# Fitting an antibody to HypA

A lone tryptophan sits between two cysteines in the sequence of our target, the bacterial hydrogenase maturation factor HypA. The binder is an antibody Fv, numbered sequentially along each chain. Every structure and binding outcome here is computed rather than measured.

Target: MHELSLAMDLVEQLTEVAARENASAVTGIHVVIGAMSGVERIPFEFAFPEAARNTPMEGAVLNIEEVPVVIRCSDCCLETEIHNLLMVCPWCNSVSVEVIQGKEFIIKSMEIR

Starting antibody: VH: DVQLQESGPSLVKPSQTLSLTCSVTGDSISSGLWSWIRKFPGNRLEYMGYVHYSGKTNYNPSLKSRISITRDTSKNQYYLDLNSVTTEDTATYYCANGDLEYWGQGTLVTVSA VL: DIVLTQSPATLSVTPGNSVSLSCRASQSVNIPAHWYQQKSHESPRLLIKYADTRVSGIPSRFRGRGRGTRFRLSINSVETEDFGMYFCQQISNGIATFGGGTKLEIK

Computed backbone of the complex, before any changes:
């Protein structure tokens, strides 16, 4: 399962961080998931408890922040959320845009004991 | 909820202008992008173009000399005009919002002598 | 001009089996392709955006993947409600381009 593999990789990474911080447990994890990341929130939430079994993350509260796609327009230089699939600047109608947010699958923070 | 509804003639003669109206409810066309798409016999989809809320337009180059998309914000409607039609313009015409998530039910327009 | 080529044109399958639909772009695309379903007498329905992100309410048996020039839509354990047309879409310069479609039909 794709989401289980992602959860297991996350748990392995956080176990290493917890060890460096001399933590006995991780009690909370804040994950950012972008709209363009390819990670689905609900399947990931379902997979995480299994990945965390018998690790310092067992029983940790998983907090997920979903972030939208944000573009920077090359013509008007504004950064804005984009809600059209045509990838057009909503302000000046430029097609010259760069995606600057929405691809994330990252750990923003964790809480330790 | 956003709803879009196409209206206009179902039969148009060659060389005439095909004119369609999209009526929008549940959202204002004073923001966003508003699109026209058509489906030919044989299930080929063609994106025709959009009107930006500012009144600016972007058209498929294959149609650029024949297409006009306009709007009337007081009626919350936008329009398609396709000039100099031929039998090759026979298709089901859809209006849709800029993210192509909300579509009208489509209207079949036949171009025939 | 970017051309999207979908294959196969028709895919006959018995319900319960899994299928994979292919979409190939003639040039690399910057924005990952989107996927639509269209059943008979209905408007197109957005299934997958950005190659692999399911739209809310789309069953988990639909999965997308790909980047650049190659995109695939997989349907695990096809159900009778899944039969219909499937289109991939890319965007360039504010204009959408659709593939020619794959008809998924009962064997």
């Amino acid at each position: 399962m794709h989401e289980l593999s992602l959860a297991m990789d996350l748990v392995e990474q956080l176990t290493e961080v917890a060890a460096r911080e001399n933590a006995s447990a991780v009690t909370g994890i804040h994950v950012v998931i972008g709209a363009m990341s390819g990670v689905e929130r609900i399947p990931f939430e379902f997979a995480f408890p299994e990945a965390a079994r018998n690790t310092p993350m067992e029983g940790a509260v998983l907090n997920i922040e979903e972030v939208p796609v944000v573009i920077r327009c090359s013509d008007c230089c504004l950064e804005t959320e984009i809600h059209n699939l045509l990838m057009v600047c909503p302000w000046c109608n430029s097609v010259s845009v760069e995606v600057i947010q929405g691809k994330e699958f990252i750990i923003k923070s964790m809480e330790i004991r | 909820d956003v709803q879009l509804q196409e209206s206009g003639p179902s039969l148009v003669k060659p060389s005439q202008t095909l004119s369609l109206t999209c009526s929008v409810t549940g959202d204002s066309i004073s923001s966003g992008l508003w699109s026209w798409i058509r489906k030919f016999p044989g299930n080929r989809l063609e994106y025709m173009g959009y009107v930006h809320y500012s009144g600016k337009t972007n058209y498929n180059p294959s149609l650029k000399s024949r297409i006009s998309i306009t709007r009337d914000t007081s009626k919350n409607q936008y329009y398609l005009d396709l000039n100099s039609v031929t039998t090759e313009d026979t298709a089901t015409y859809y209006c849709a919002n800029g993210d192509l998530e909300y579509w009208g039910q489509g209207t079949l327009v036949t171009v025939s002598a | 001009d970017i051309v999207l080529t979908q294959s196969p044109a028709t895919l006959s399958v018995t319900p319960g089996n899994s299928v994979s639909l292919s979409c190939r772009a003639s040039q690399s695309v910057n924005i990952p392709a989107h996927w639509y379903q269209q059943k008979s007498h209905e408007s197109p329905r957005l299934l997958i955006k950005y190659a692999d992100t399911r739209v809310s309410g789309i069953p988990s048996r639909f999965r997308g993947r790909g980047r650049g020039t190659r995109f695939r839509l997989s349907i695990n354990s096809v159900e009778t409600e899944d039969f219909g047309m499937y289109f991939c879409q890319q965007i360039s310069n504010g204009i959408a381009t659709f593939g020619g479609g794959t008809k998924l039909e009962i064997k």

Each design is built from the best so far, the working design, and compared with it. Antibody residues are marked heavy or light.

## Design 1

We substitute S to Y at heavy position 35 (CDR-H1) and Y to W at light position 50 (CDR-L2). The starting antibody has no reliable placement on HypA, so neither residue has assignable contacts. The predicted effect on binding is negative. The larger rings leave the placement uncertain, and no contacts explain the decline.

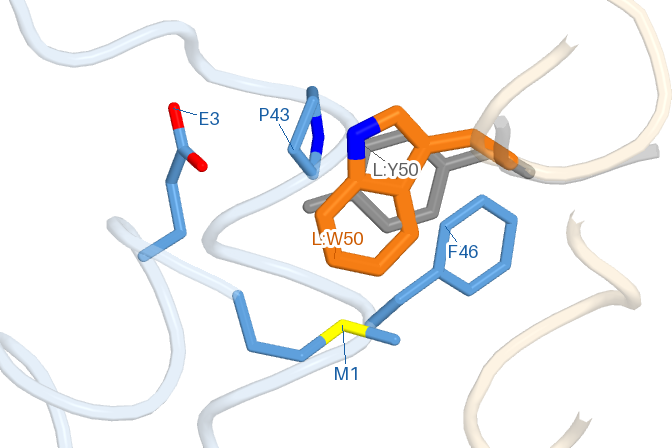
Y to W at light 50 near target M1, E3, P43 and F46, with the old binder overlaid on the new pose (old side chain gray, new orange, target blue). Each close-up shows one of several predicted models, with close polar atoms joined by dashes; some don't hold up in repeat predictions, and the text doesn't count them.

## Design 2

The substitution is D to E at heavy position 99 (CDR-H3), also without established contacts. Lengthening this acid would seem to lower predicted affinity. The pose remains unresolved, as does the reason.

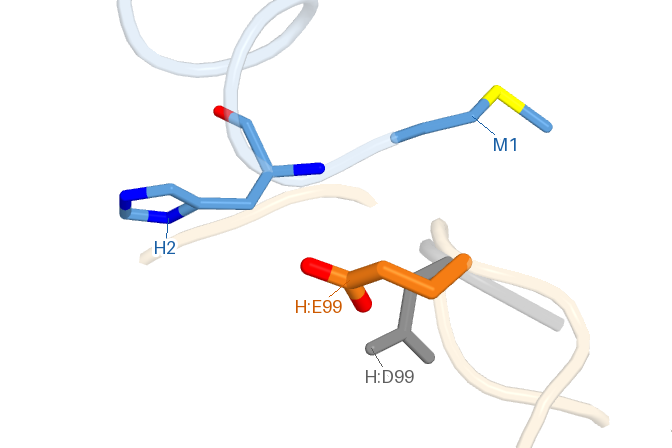
D to E at heavy 99 near target M1 and H2, with the old binder overlaid.

## Design 3

Two CDR-H2 residues without known partners change: Y to F at heavy position 50 and N to F at heavy position 58. Checked in silico, the pair looks like a downgrade. Both remove polar groups, but there is still no dependable interface to interpret.

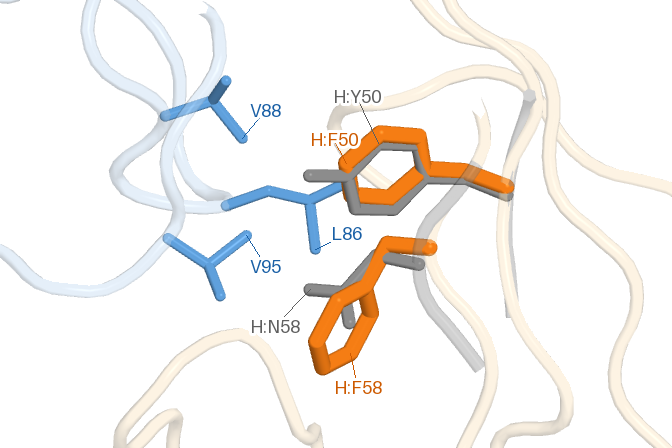
Y to F at heavy 50 and N to F at heavy 58 near target L86, V88 and V95, with the old binder overlaid.

## Design 4

Next comes D to S at light position 52 (CDR-L2), where the aspartate has no assignable contacts. The modelled variant associates far more readily and becomes the working design.

A credible pose emerges, with light S52 against target G38. Glycine has no side chain, so a small neighbor can approach its backbone closely. Removing a negative charge may also relieve repulsion from target E3 and E40 nearby.

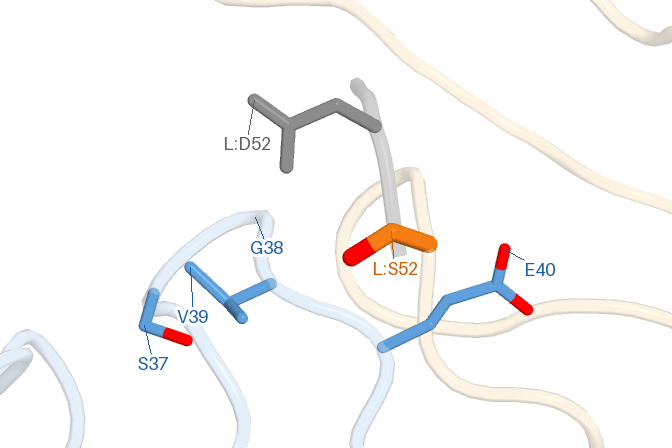
D to S at light 52 beside target S37, G38, V39 and E40.

## Design 5

We substitute H to L at heavy position 52 (CDR-H2) and A to Y at light position 51 (CDR-L2). The histidine hydrogen-bonds to target P90's backbone and touches N93, while the alanine makes no lasting contact. Against the working design, the computed outcome is negative.

The leucine still meets target N93 but cannot form the hydrogen bond. Light Y51 reaches target G38, and light Y50 gains target L85. However, light I31 leaves target M36, and heavy G98 loses its backbone bond to target L85. The added packing probably fails to repay these losses.

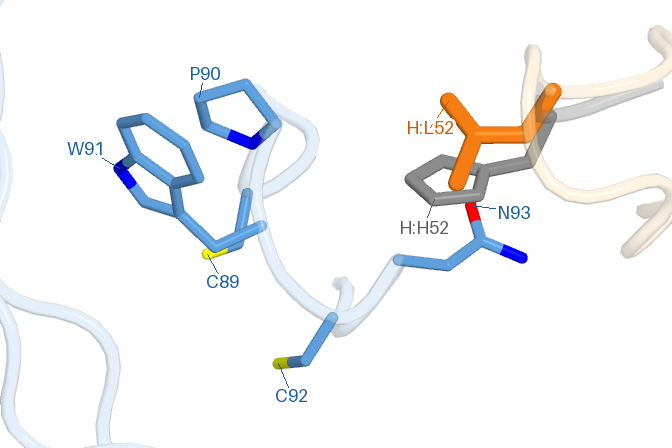
H to L at heavy 52 beside target C89, P90, W91, C92 and N93.

## Design 6

The substitutions are L to N at heavy position 33 (CDR-H1) and N to L at light position 30 (CDR-L1). Heavy L33 rests against target N84, L86 and V88; light N30 hydrogen-bonds to target K103. Together they weaken predicted binding.

Heavy N33 retains only target L86, light L30 finds no steady partner, and heavy G98 loses its bond to target L85. Either could be responsible, since one puts an amide on a largely hydrophobic patch and the other removes a hydrogen-bonding group.

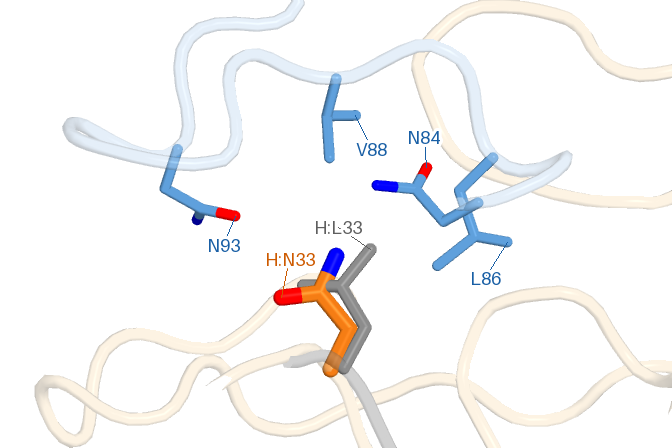
L to N at heavy 33 beside target N84, L86, V88 and N93.

## Design 7

We substitute Y to R at heavy position 50 and I to E at light position 31 (CDR-L1). The tyrosine covers target L86, V88 and N93, hydrogen-bonding to the last, and the isoleucine touches target M36 and M87. The effect on modelled binding is negative.

The antibody shifts pose. Heavy R50 meets target C92, while light E31 hydrogen-bonds to target T80 and W91 and touches P90. Charges plausibly suit the original hydrophobic patches poorly, though their separate effects are unknown.

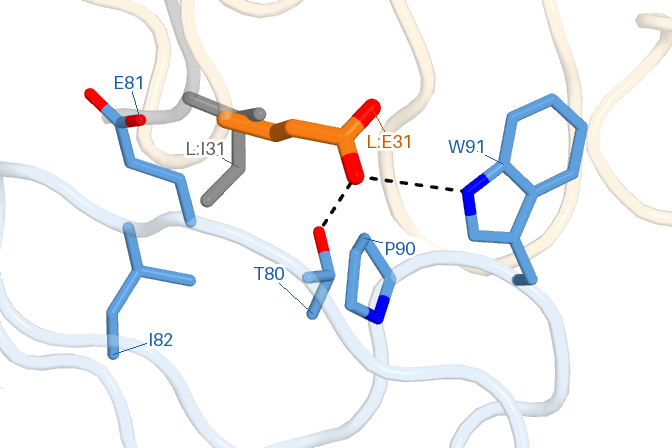
I to E at light 31 near target T80, E81, I82, P90 and W91, with the old binder overlaid.

## Design 8

Here we substitute K to R at heavy position 56 (CDR-H2) and Y to G at light position 50. The lysine touches target N93, and the tyrosine lies across target A35, M36 and V69. Predicted affinity seems to stay about where it was, so the working design stands.

The glycine holds no contact, and in a different pose heavy R56 touches target M8 and hydrogen-bonds to A51's backbone. Because the antibody moves, the tie does not show that the ring is dispensable at the original site.

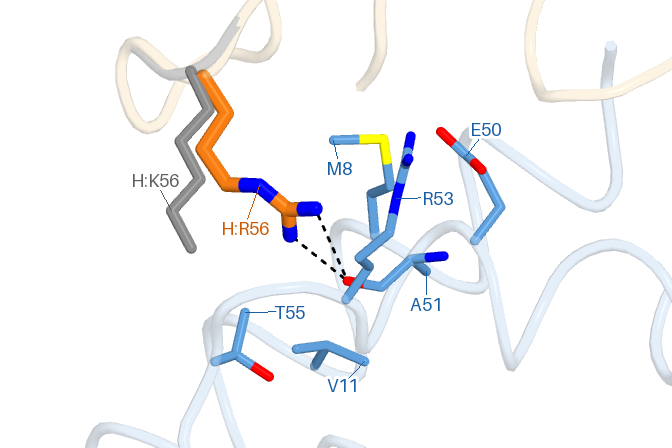
K to R at heavy 56 near target M8, V11, E50, A51, R53 and T55, with the old binder overlaid.

## Design 9

We substitute G to M at heavy position 98 (CDR-H3) and T to W at light position 53 (CDR-L2). The glycine hydrogen-bonds to target L85's backbone, and the threonine to target A35's. In silico, this looks like a step down.

The pose changes, placing heavy M98 against target L4 and light W53 against target E40, I42 and P43. Bulk at either position may prevent the close approach those backbone bonds require.

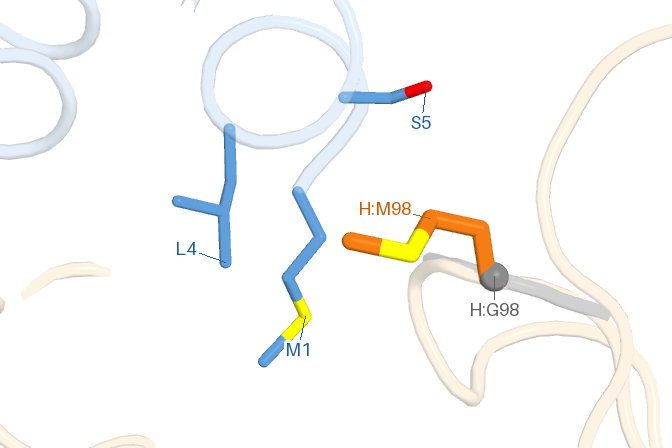
G to M at heavy 98 near target M1, L4 and S5, with the old binder overlaid.

## Design 10

The substitutions are Y to L at heavy position 50, which contacts target L86, V88 and N93, and K to D at heavy position 56, which touches target N93. The variant is predicted to associate about as readily as the working design, which we keep.

The leucine only grazes the tyrosine's partners, the aspartate still meets target N93, and light I91 gains target M87. Neither the ring nor the positive charge appears essential, although compensation is possible.

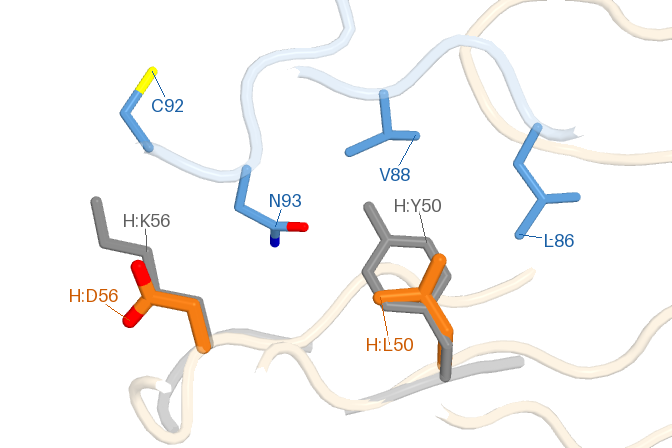
Y to L at heavy 50 and K to D at heavy 56 beside target L86, V88, C92 and N93.

## Design 11

We substitute Y to H at heavy position 53 (CDR-H2) and G to A at heavy position 98. The tyrosine brushes target P90 and W91, and the glycine bonds to target L85's backbone. The computed comparison is unfavorable.

In another pose, heavy H53 hydrogen-bonds to target D9, and heavy A98 touches target M1 and bonds to its backbone. Taken with Design 9, this suggests little room at heavy 98, but neither design isolates that position.

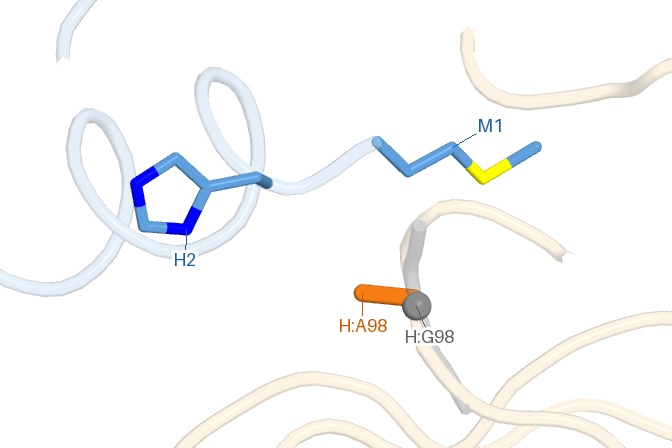
G to A at heavy 98 near target M1 and H2, with the old binder overlaid.

## Design 12

The substitution is D to P at heavy position 99, in light contact with target H83, N84 and L85. It greatly weakens predicted binding, and no reliable pose remains. Proline restricts the backbone and lacks an amide hydrogen, so it may distort the loop that presents heavy G98 to the target.

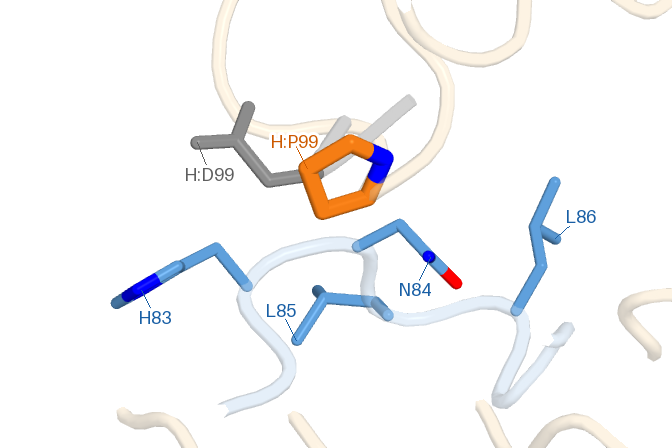
D to P at heavy 99, overlaid on the earlier pose beside target H83, N84, L85 and L86.

## Design 13

We substitute I to Y at light position 31 and I to S at light position 91 (CDR-L3). The first isoleucine touches target M36 and M87, the second target L85 and L86. The predicted effect is positive, and both substitutions enter the working design.

Light Y31 keeps both methionines and reaches target V99. Light S91 still touches target L86 and hydrogen-bonds to L85's backbone. Heavy Y53 gains a bond to target W91's backbone, while heavy D99 settles against target H83 and bonds to N84's backbone. A broader ring and a smaller, polar side chain may together seat the antibody more closely; neither can take sole credit.

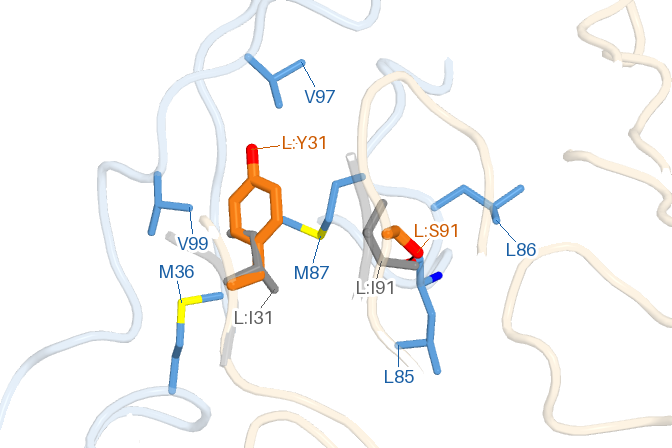
I to Y at light 31 and I to S at light 91 beside target M36, L85, L86, M87, V97 and V99.

## Design 14

We substitute Y to N at heavy position 50 and D to L at heavy position 99. The tyrosine contacts target L86, V88 and N93, and the aspartate engages target H83 and N84. Modelled affinity appears much lower.

The antibody is repositioned, with heavy N50 bonded to target W91's backbone and heavy L99 against target L78 and W91. Losing hydrophobic cover at one position, a polar partner at the other, or both, may undo the original fit.

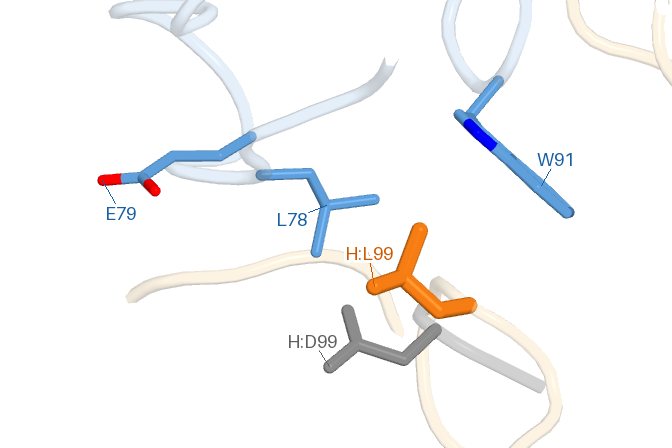
D to L at heavy 99 near target L78, E79 and W91, with the old binder overlaid.

## Design 15

The substitution is S to R at light position 52, which rests against target G38. Checked computationally, it looks like a downgrade.

The arginine touches target H2 and G38, bonds to G38's backbone and forms a salt bridge with E3. Yet light Y50 loses target A35, and light R63 loses target P43. The long side chain may displace its neighbors, so even a complementary charge does not ensure a gain.

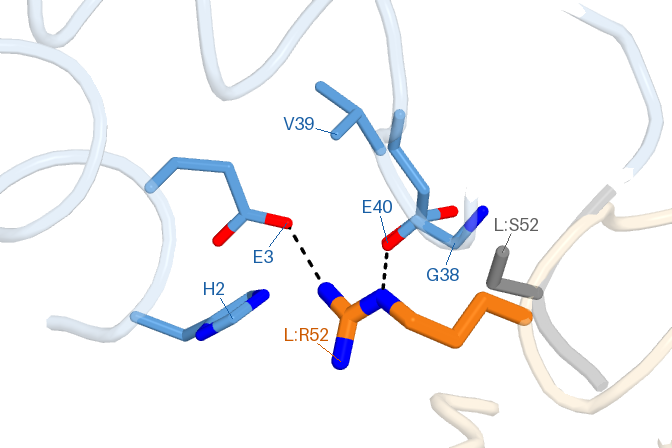
S to R at light 52 beside target H2, E3, G38, V39 and E40.

## The resulting antibody

Design 13 is the best overall, carrying three light-chain substitutions: I to Y at position 31, D to S at position 52 and I to S at position 91. Its predicted binding is far better than the start's, with moderate confidence in the interface.

Final antibody: VH: DVQLQESGPSLVKPSQTLSLTCSVTGDSISSGLWSWIRKFPGNRLEYMGYVHYSGKTNYNPSLKSRISITRDTSKNQYYLDLNSVTTEDTATYYCANGDLEYWGQGTLVTVSA VL: DIVLTQSPATLSVTPGNSVSLSCRASQSVNYPAHWYQQKSHESPRLLIKYASTRVSGIPSRFRGRGRGTRFRLSINSVETEDFGMYFCQQSSNGIATFGGGTKLEIK

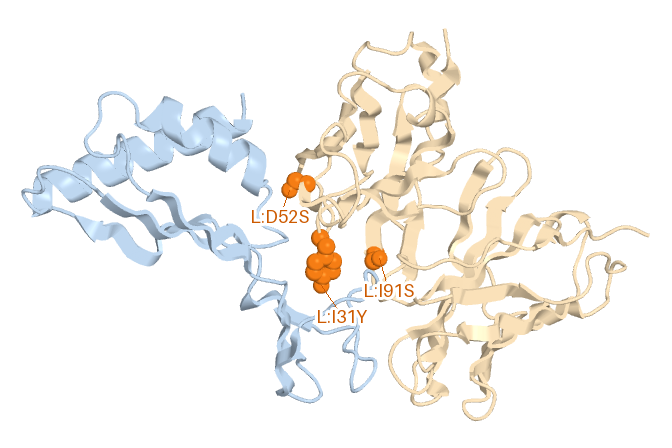
The final complex, with HypA pale blue, the antibody pale orange and substituted side chains as orange spheres.

## What HypA asks of a binder

The predictions favor enclosing the target loop from H83 to N93. Heavy L100 and light H34, L46 and K49 surround target L85, while heavy L33, Y47 and Y50 supply hydrophobic cover around target L86 and V88. The loop's backbone needs hydrogen-bond partners: heavy G98 and D99, heavy H52, Y53 and K56, and light S91.

Alongside, the models favor aromatic rings at light 31 and 50 over target M36, and a small, neutral residue at light 52 against target G38. Light R54 and R63 already provide salt bridges to the acidic patch of target E3 and E40.

The clearest things to avoid, each tested alone, are aspartate or arginine at light 52 and proline at heavy 99. Paired substitutions also caution against any side chain at heavy 98, bulk at light 53, and strongly polar residues at heavy 33, heavy 50 or light 31. Throughout, the predictions favor new contacts that leave the existing fit intact.